Engineer: The target is bS6, a small ribosomal subunit protein from an unclassified Candidatus Omnitrophota bacterium. The site is a face of its beta sheet and the adjoining loops.

Target sequence: MKKYEGLFILKPNLSDEEYGKLTAAVVEVITKNGGKVDGKEEMGTKDLAYPIKKEKKGRYFLVYFTAEPQSITAIERLYKINESVLRAVIFIHEVPA

Starting 78-residue minibinder: QRPEREILELIKEYLRGGAIDVERFRRRLNRAVNAAAKSSKRRRRRVIDLLEFYAGVAKNPEAPALLEEALARLRALQ

Predicted structure:
């Protein structure tokens, strides 16, 4: 297993309840695919340099997690089909196990 | 490990808010880009991916120009 950081741009203008469900769903994609969430950070809403899925703003969410490298492709695919996840990028942590 | 981590830290600092010190940002960006330019093709590609991500989020006139210059330089080395 290796350590990863996931940086997410989420749909803005959600109620607190809708946002809570969305971040829980983001985490669940990781755990359902055998990963372990090590930490999370909510980073607020920012203007985007260009629109993504017609949104001019994005709400940033960072997840630190541990997962098998072979599960990353499936995890990325699940985020890609989620309309409320405007963008997701996953980076390997600098120091692999 | 160092150039891509440095760029990720720049992204996080921007996202956490606060004013961007353009001179400090330029120095840190240039250091990471220089290190990436001397790195493997694979590591350079990862740094390019991070810079493209940052370019999508940075709505600061100084930051977009600096990011585009960095991208052009690294892409030429691929």

Analyst: Every structure here is modeled, and every gain or loss in binding is a prediction, not a measurement.

Engineer: What do Arg5Ala and Arg16Leu do in the binder's first helix?

Analyst: They bring a predicted loss. Arg5 lay against target Glu94, while Arg16 formed a salt bridge with target Glu41 and touched Met43. The mutant cannot be placed reliably. Removing positive charges beside acidic residues is a plausible cause, though the two effects cannot be separated.

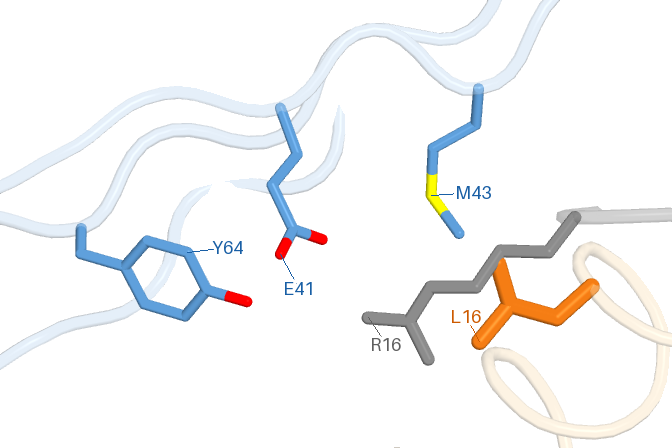
Arg16Leu near target Glu41, Met43 and Tyr64, with the old side chain gray, the new one orange and target residues blue. In every panel, a dashed line is a polar contact in that particular model; a bond that most other predictions lack is treated as absent in the text.

Engineer: And Leu15Ile in helix 1, with Leu50Ile in helix 3?

Analyst: Predicted binding is about level. Position 15 keeps target Leu7, Met43 and Tyr60 and adds Lys46, while position 50 stays on target Phe91. These similarly sized hydrophobic replacements seem tolerated, but the starting design remains the current lead.

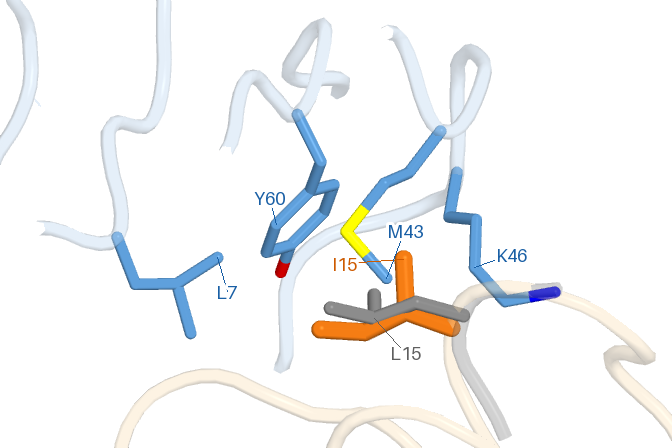
Leu15Ile among target Leu7, Met43, Lys46 and Tyr60.

Engineer: What about Leu15Arg, with Lys59Arg in the loop after helix 3?

Analyst: A loss is predicted, with no dependable pose. Lys59Arg preserves the charge that sat by target Asp47, whereas Leu15Arg puts a charge into a largely hydrophobic patch, making it the likelier cause.

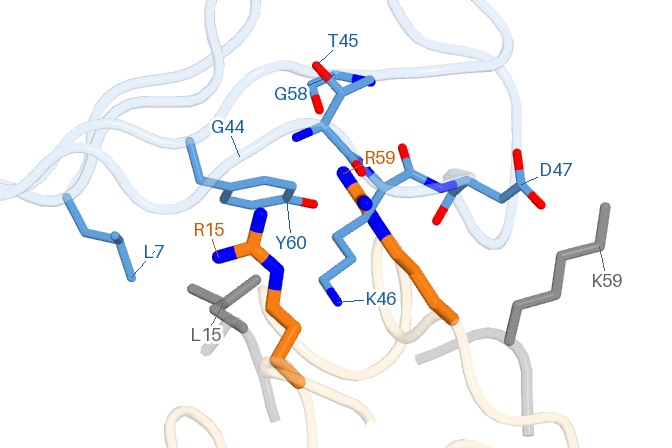
Leu15Arg and Lys59Arg overlaid on the earlier pose, near target Leu7, Lys46, Asp47 and Tyr60.

Engineer: How does Leu8Ala in helix 1 fare with Lys59Leu?

Analyst: It gives a predicted gain and becomes the current lead. Ala8 still touches target Phe91, while Leu59 gives up the contact with target Asp47. Binder Ile11, Leu50 and Phe53 pick up target Leu7, Val89 and Phe8 respectively, although Lys12 loses its hydrogen bond to target Tyr64 and Leu15 leaves target Leu7. The smaller alanine may let the helices settle against the sheet.

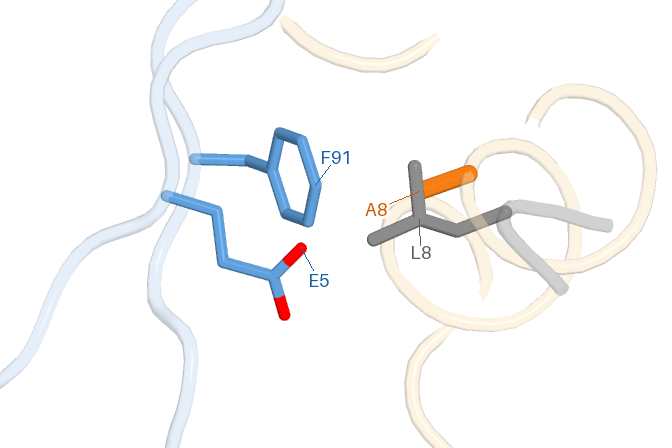
Leu8Ala beside target Glu5 and Phe91.

Engineer: What follows from Gln1Pro at the N-terminus and Gly56Ala in helix 3?

Analyst: A large predicted gain, so both join the current lead. Ala56 keeps glycine's backbone hydrogen bond to target Ala49 and adds packing against Tyr50. Its methyl group may both fill space and steady the helix. Position 1 has no consistent contact either way, and binder Glu52 loses a backbone hydrogen bond to target Arg87. Alanine offers the clearer explanation, but proline may contribute.

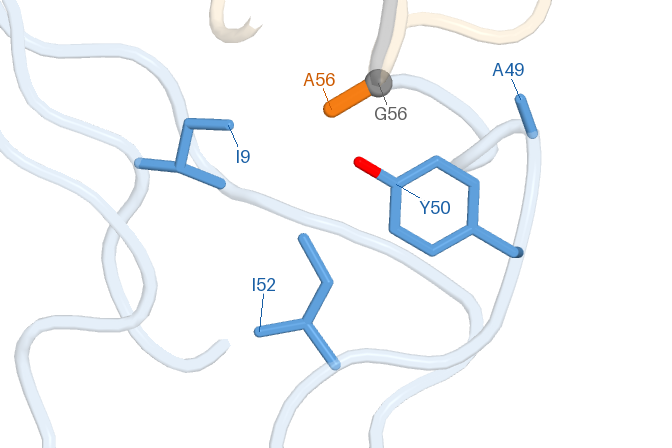
Gly56Ala near target Ile9, Ala49, Tyr50 and Ile52.

Engineer: Suppose Ala56Gly is paired with its helix neighbor Val57Glu.

Analyst: The predicted loss is large. Gly56 loses target Tyr50, and its backbone bond shifts from target Ala49 to Asp47. Where Val57 rested on target Tyr60, glutamate brings a negative charge near that same Asp47. Repulsion and lost packing probably outweigh a new salt bridge from binder Glu52 to target Arg87.

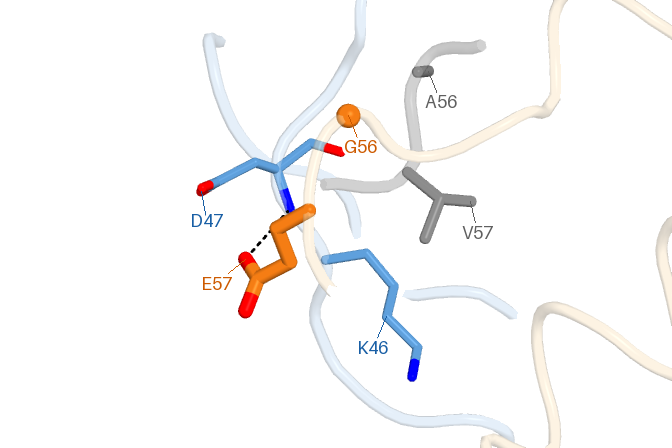
Ala56Gly and Val57Glu near target Lys46 and Asp47, with the old binder overlaid on the new pose.

Engineer: What about Ala8Leu, with Ala58Leu in the loop after helix 3?

Analyst: This mutant shows a large predicted loss. Leu8 still meets target Phe91, but binder Ile11 and Leu50 lose target Leu7 and Val89, contacts that arrived along with Ala8. That supports the idea that bulk at position 8 props the helices away. Leu58 also loses alanine's faint contact with target Ala49 and may share the blame.

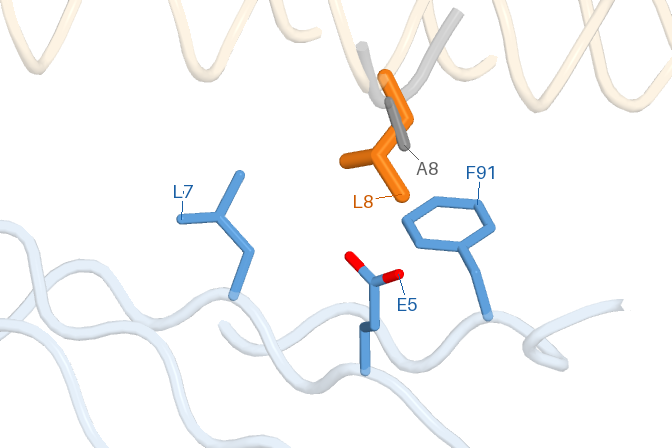
Ala8Leu beside target Glu5, Leu7 and Phe91.

Engineer: And Leu15Glu together with Phe53Glu in helix 3?

Analyst: They produce a large predicted loss, and no reliable pose emerges. Leu15 covered target Met43, Lys46 and Tyr60, while Phe53 spanned target Leu7, Phe8, Ile9, Tyr60, Arg87 and Val89. Burying carboxylates on this mostly nonpolar surface would likely be costly, since they must shed water.

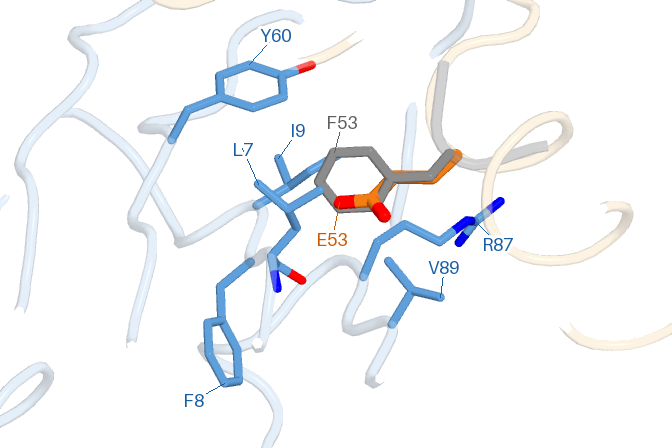
Phe53Glu overlaid on the earlier pose, among target Leu7, Phe8, Ile9, Tyr60, Arg87 and Val89.

Engineer: How do Leu50Ile and Ala58Tyr compare with the current lead?

Analyst: They come out as a predicted loss. Tyr58 reaches target Asp47, Leu48 and Ala49, and binder Arg5 gains a salt bridge to target Glu5, but Ile50 only grazes target Val89 and Phe91, where leucine sat firmly. Extra loop contact may not repay looser packing on the sheet.

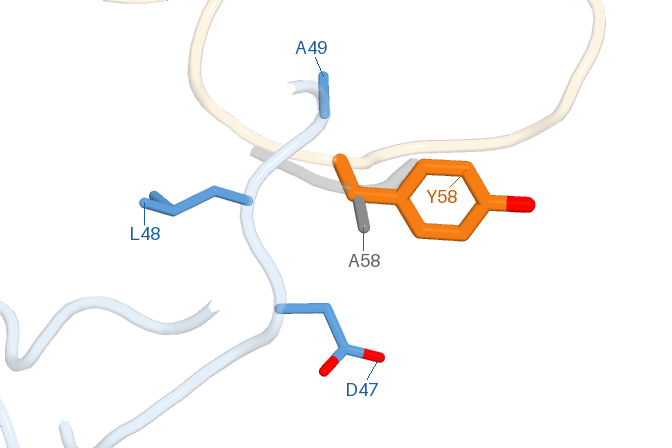
Ala58Tyr beside target Asp47, Leu48 and Ala49.

Engineer: What happens with Asp49Trp and Phe53Tyr, both in helix 3?

Analyst: There is a large predicted loss. Trp49 only brushes target Val89, as aspartate did. Tyr53 keeps target Leu7, Ile9, Arg87 and Val89 but loses Phe8 and Tyr60. Its hydroxyl may fit this nonpolar spot poorly, though tryptophan could also be responsible.

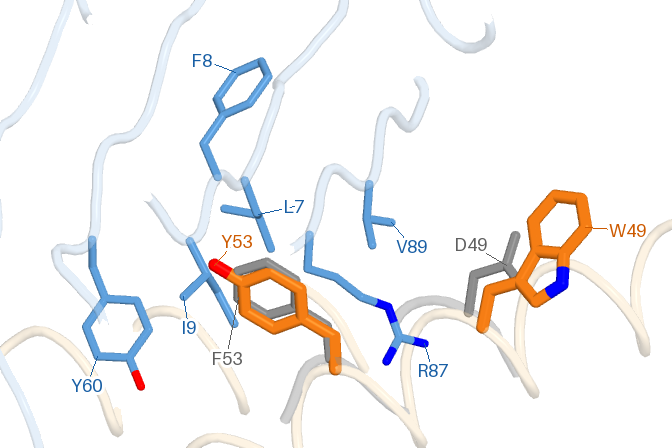
Phe53Tyr and Asp49Trp with target Leu7, Phe8, Ile9, Tyr60, Arg87 and Val89.

Engineer: What about Arg2His in the N-terminal loop and Glu4Lys in helix 1?

Analyst: A large loss is predicted. Position 2 gives up faint contacts with target Ile92 and Glu94, position 4 has no stable partner before or after, and binder Lys12 leaves target Met43. These small changes do not explain so large an effect.

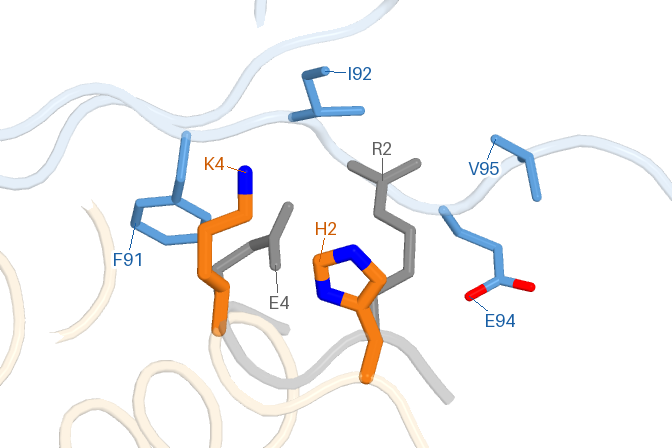
Arg2His and Glu4Lys near target Phe91, Ile92, Glu94 and Val95.

Engineer: And Asp49Val with Phe53Val?

Analyst: That pair carries a large predicted loss. Val49 now sits against target Val89, but that is also the only partner Val53 retains from phenylalanine's broad patch. Valine seems too short to replace the ring.

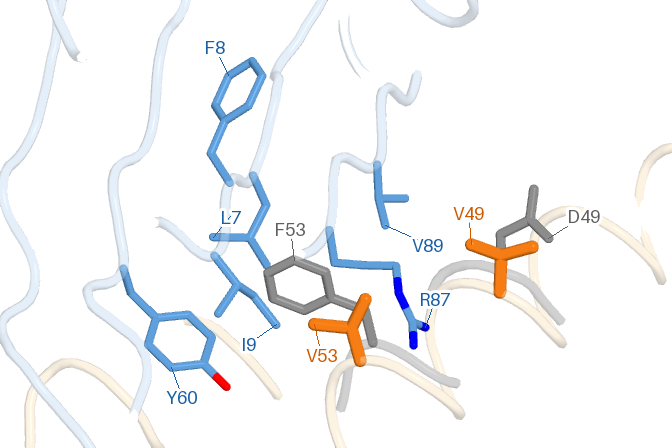
Phe53Val and Asp49Val with target Leu7, Phe8, Ile9, Tyr60, Arg87 and Val89.

Engineer: How about Glu4His and Leu15Val in helix 1?

Analyst: The result is a predicted loss. His4 gains contact with target Phe91 and a hydrogen bond to the Ile92 backbone. Val15 keeps target Met43 and Tyr60, and has a backbone hydrogen bond to Lys46 but no longer packs against it. The shorter side chain may cover this patch less well, though the contacts leave the cause uncertain.

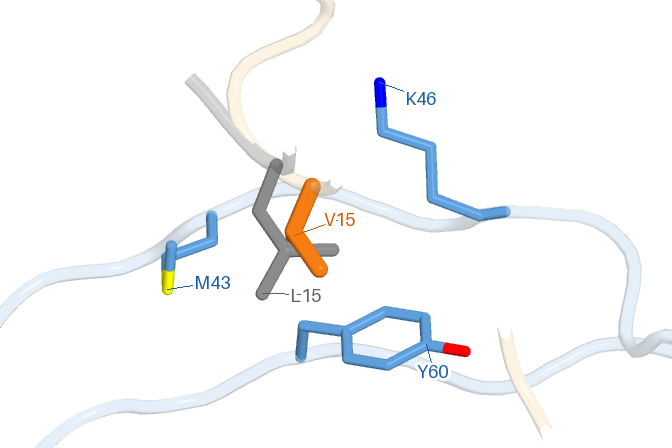
Leu15Val beside target Met43, Lys46 and Tyr60.

Engineer: What does Leu15Ile do alongside Leu50Tyr?

Analyst: Predicted binding is essentially unchanged, so the current lead stands. Ile15 touches target Leu7, Met43 and Tyr60. Tyr50 keeps target Val89 and Phe91 and adds hydrogen bonds to the backbone of Ile90 and Ile92. Losses elsewhere, including binder Ile11 leaving target Leu7, may offset those additions.

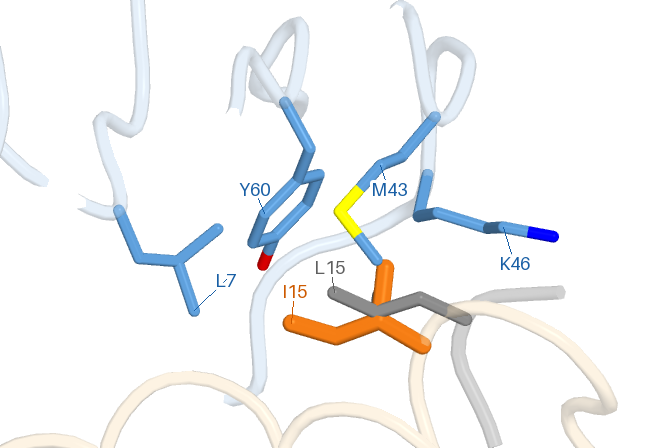
Leu15Ile with target Leu7, Met43, Lys46 and Tyr60.

Engineer: And the loop mutations Arg2Ala and Ala58Tyr?

Analyst: They amount to a predicted loss. Ala2 just brushes target Glu94 and loses Ile92, while Tyr58 trades a light touch on target Ala49 for packing against Asp47. The contacts give no clear reason, although every mutant enlarging position 58 has fared worse.

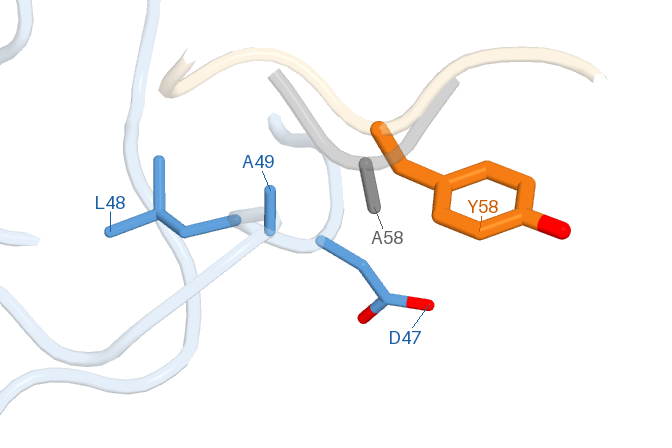
Ala58Tyr near target Asp47, Leu48 and Ala49.

Engineer: What about Arg2Ser with Val57Ser?

Analyst: A predicted gain makes this the current lead. Ser2 hydrogen-bonds to target Glu94, which arginine only skimmed. Ser57 keeps valine's packing against target Tyr60 and adds a hydrogen bond to it. Small polar side chains appear to suit these edges, even though binder Arg46 loses a salt bridge to target Glu76. Neither serine can be credited alone.

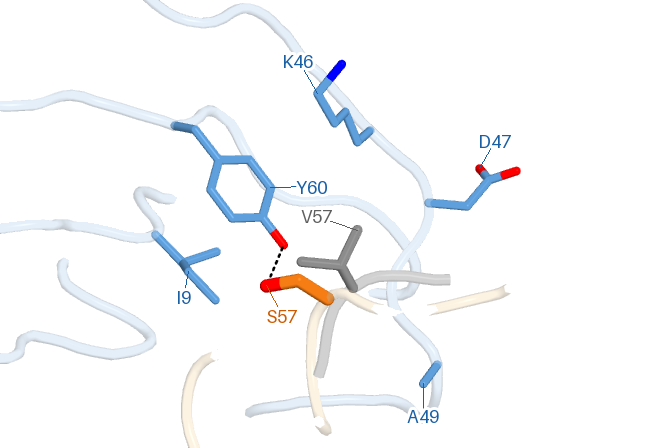
Val57Ser among target Ile9, Lys46, Asp47, Ala49 and Tyr60.

Engineer: Which design is best overall?

Analyst: That mutant, with a large predicted gain over the start and a confidently modeled interface. It carries Gln1Pro, Arg2Ser, Leu8Ala, Gly56Ala, Val57Ser and Lys59Leu.

Final sequence: PSPEREIAELIKEYLRGGAIDVERFRRRLNRAVNAAAKSSKRRRRRVIDLLEFYAASALNPEAPALLEEALARLRALQ

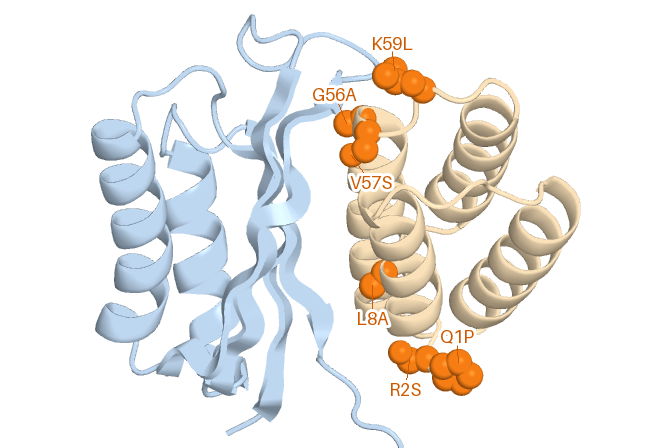
The final complex, with the target pale blue, the binder pale orange and side chains that differ from the start as orange spheres.

Engineer: So what does this target want from a binder?

Analyst: The predictions favor a hydrophobic center on the sheet. That means phenylalanine at binder position 53, over target Leu7, Ile9 and Val89, and leucine or isoleucine at 15, against target Met43 and Tyr60. Leucine at 50 covers target Val89 and Phe91, with tyrosine apparently tolerated. Alanine is favored at 8, against target Phe91, and at 56, against target Tyr50, where the binder backbone also bonds to target Ala49.

Around that center, they favor matched polar partners: binder Lys12 and Arg16 for target Glu5 and Glu41, and serines at 2 and 57 for target Glu94 and Tyr60. They disfavor charge at 15 or 53, valine or tyrosine at 53, an acid at 57, bulk at 8 or 58, and removing the arginines at 5 and 16 together. Since the mutations come in pairs, each single-position preference remains an inference.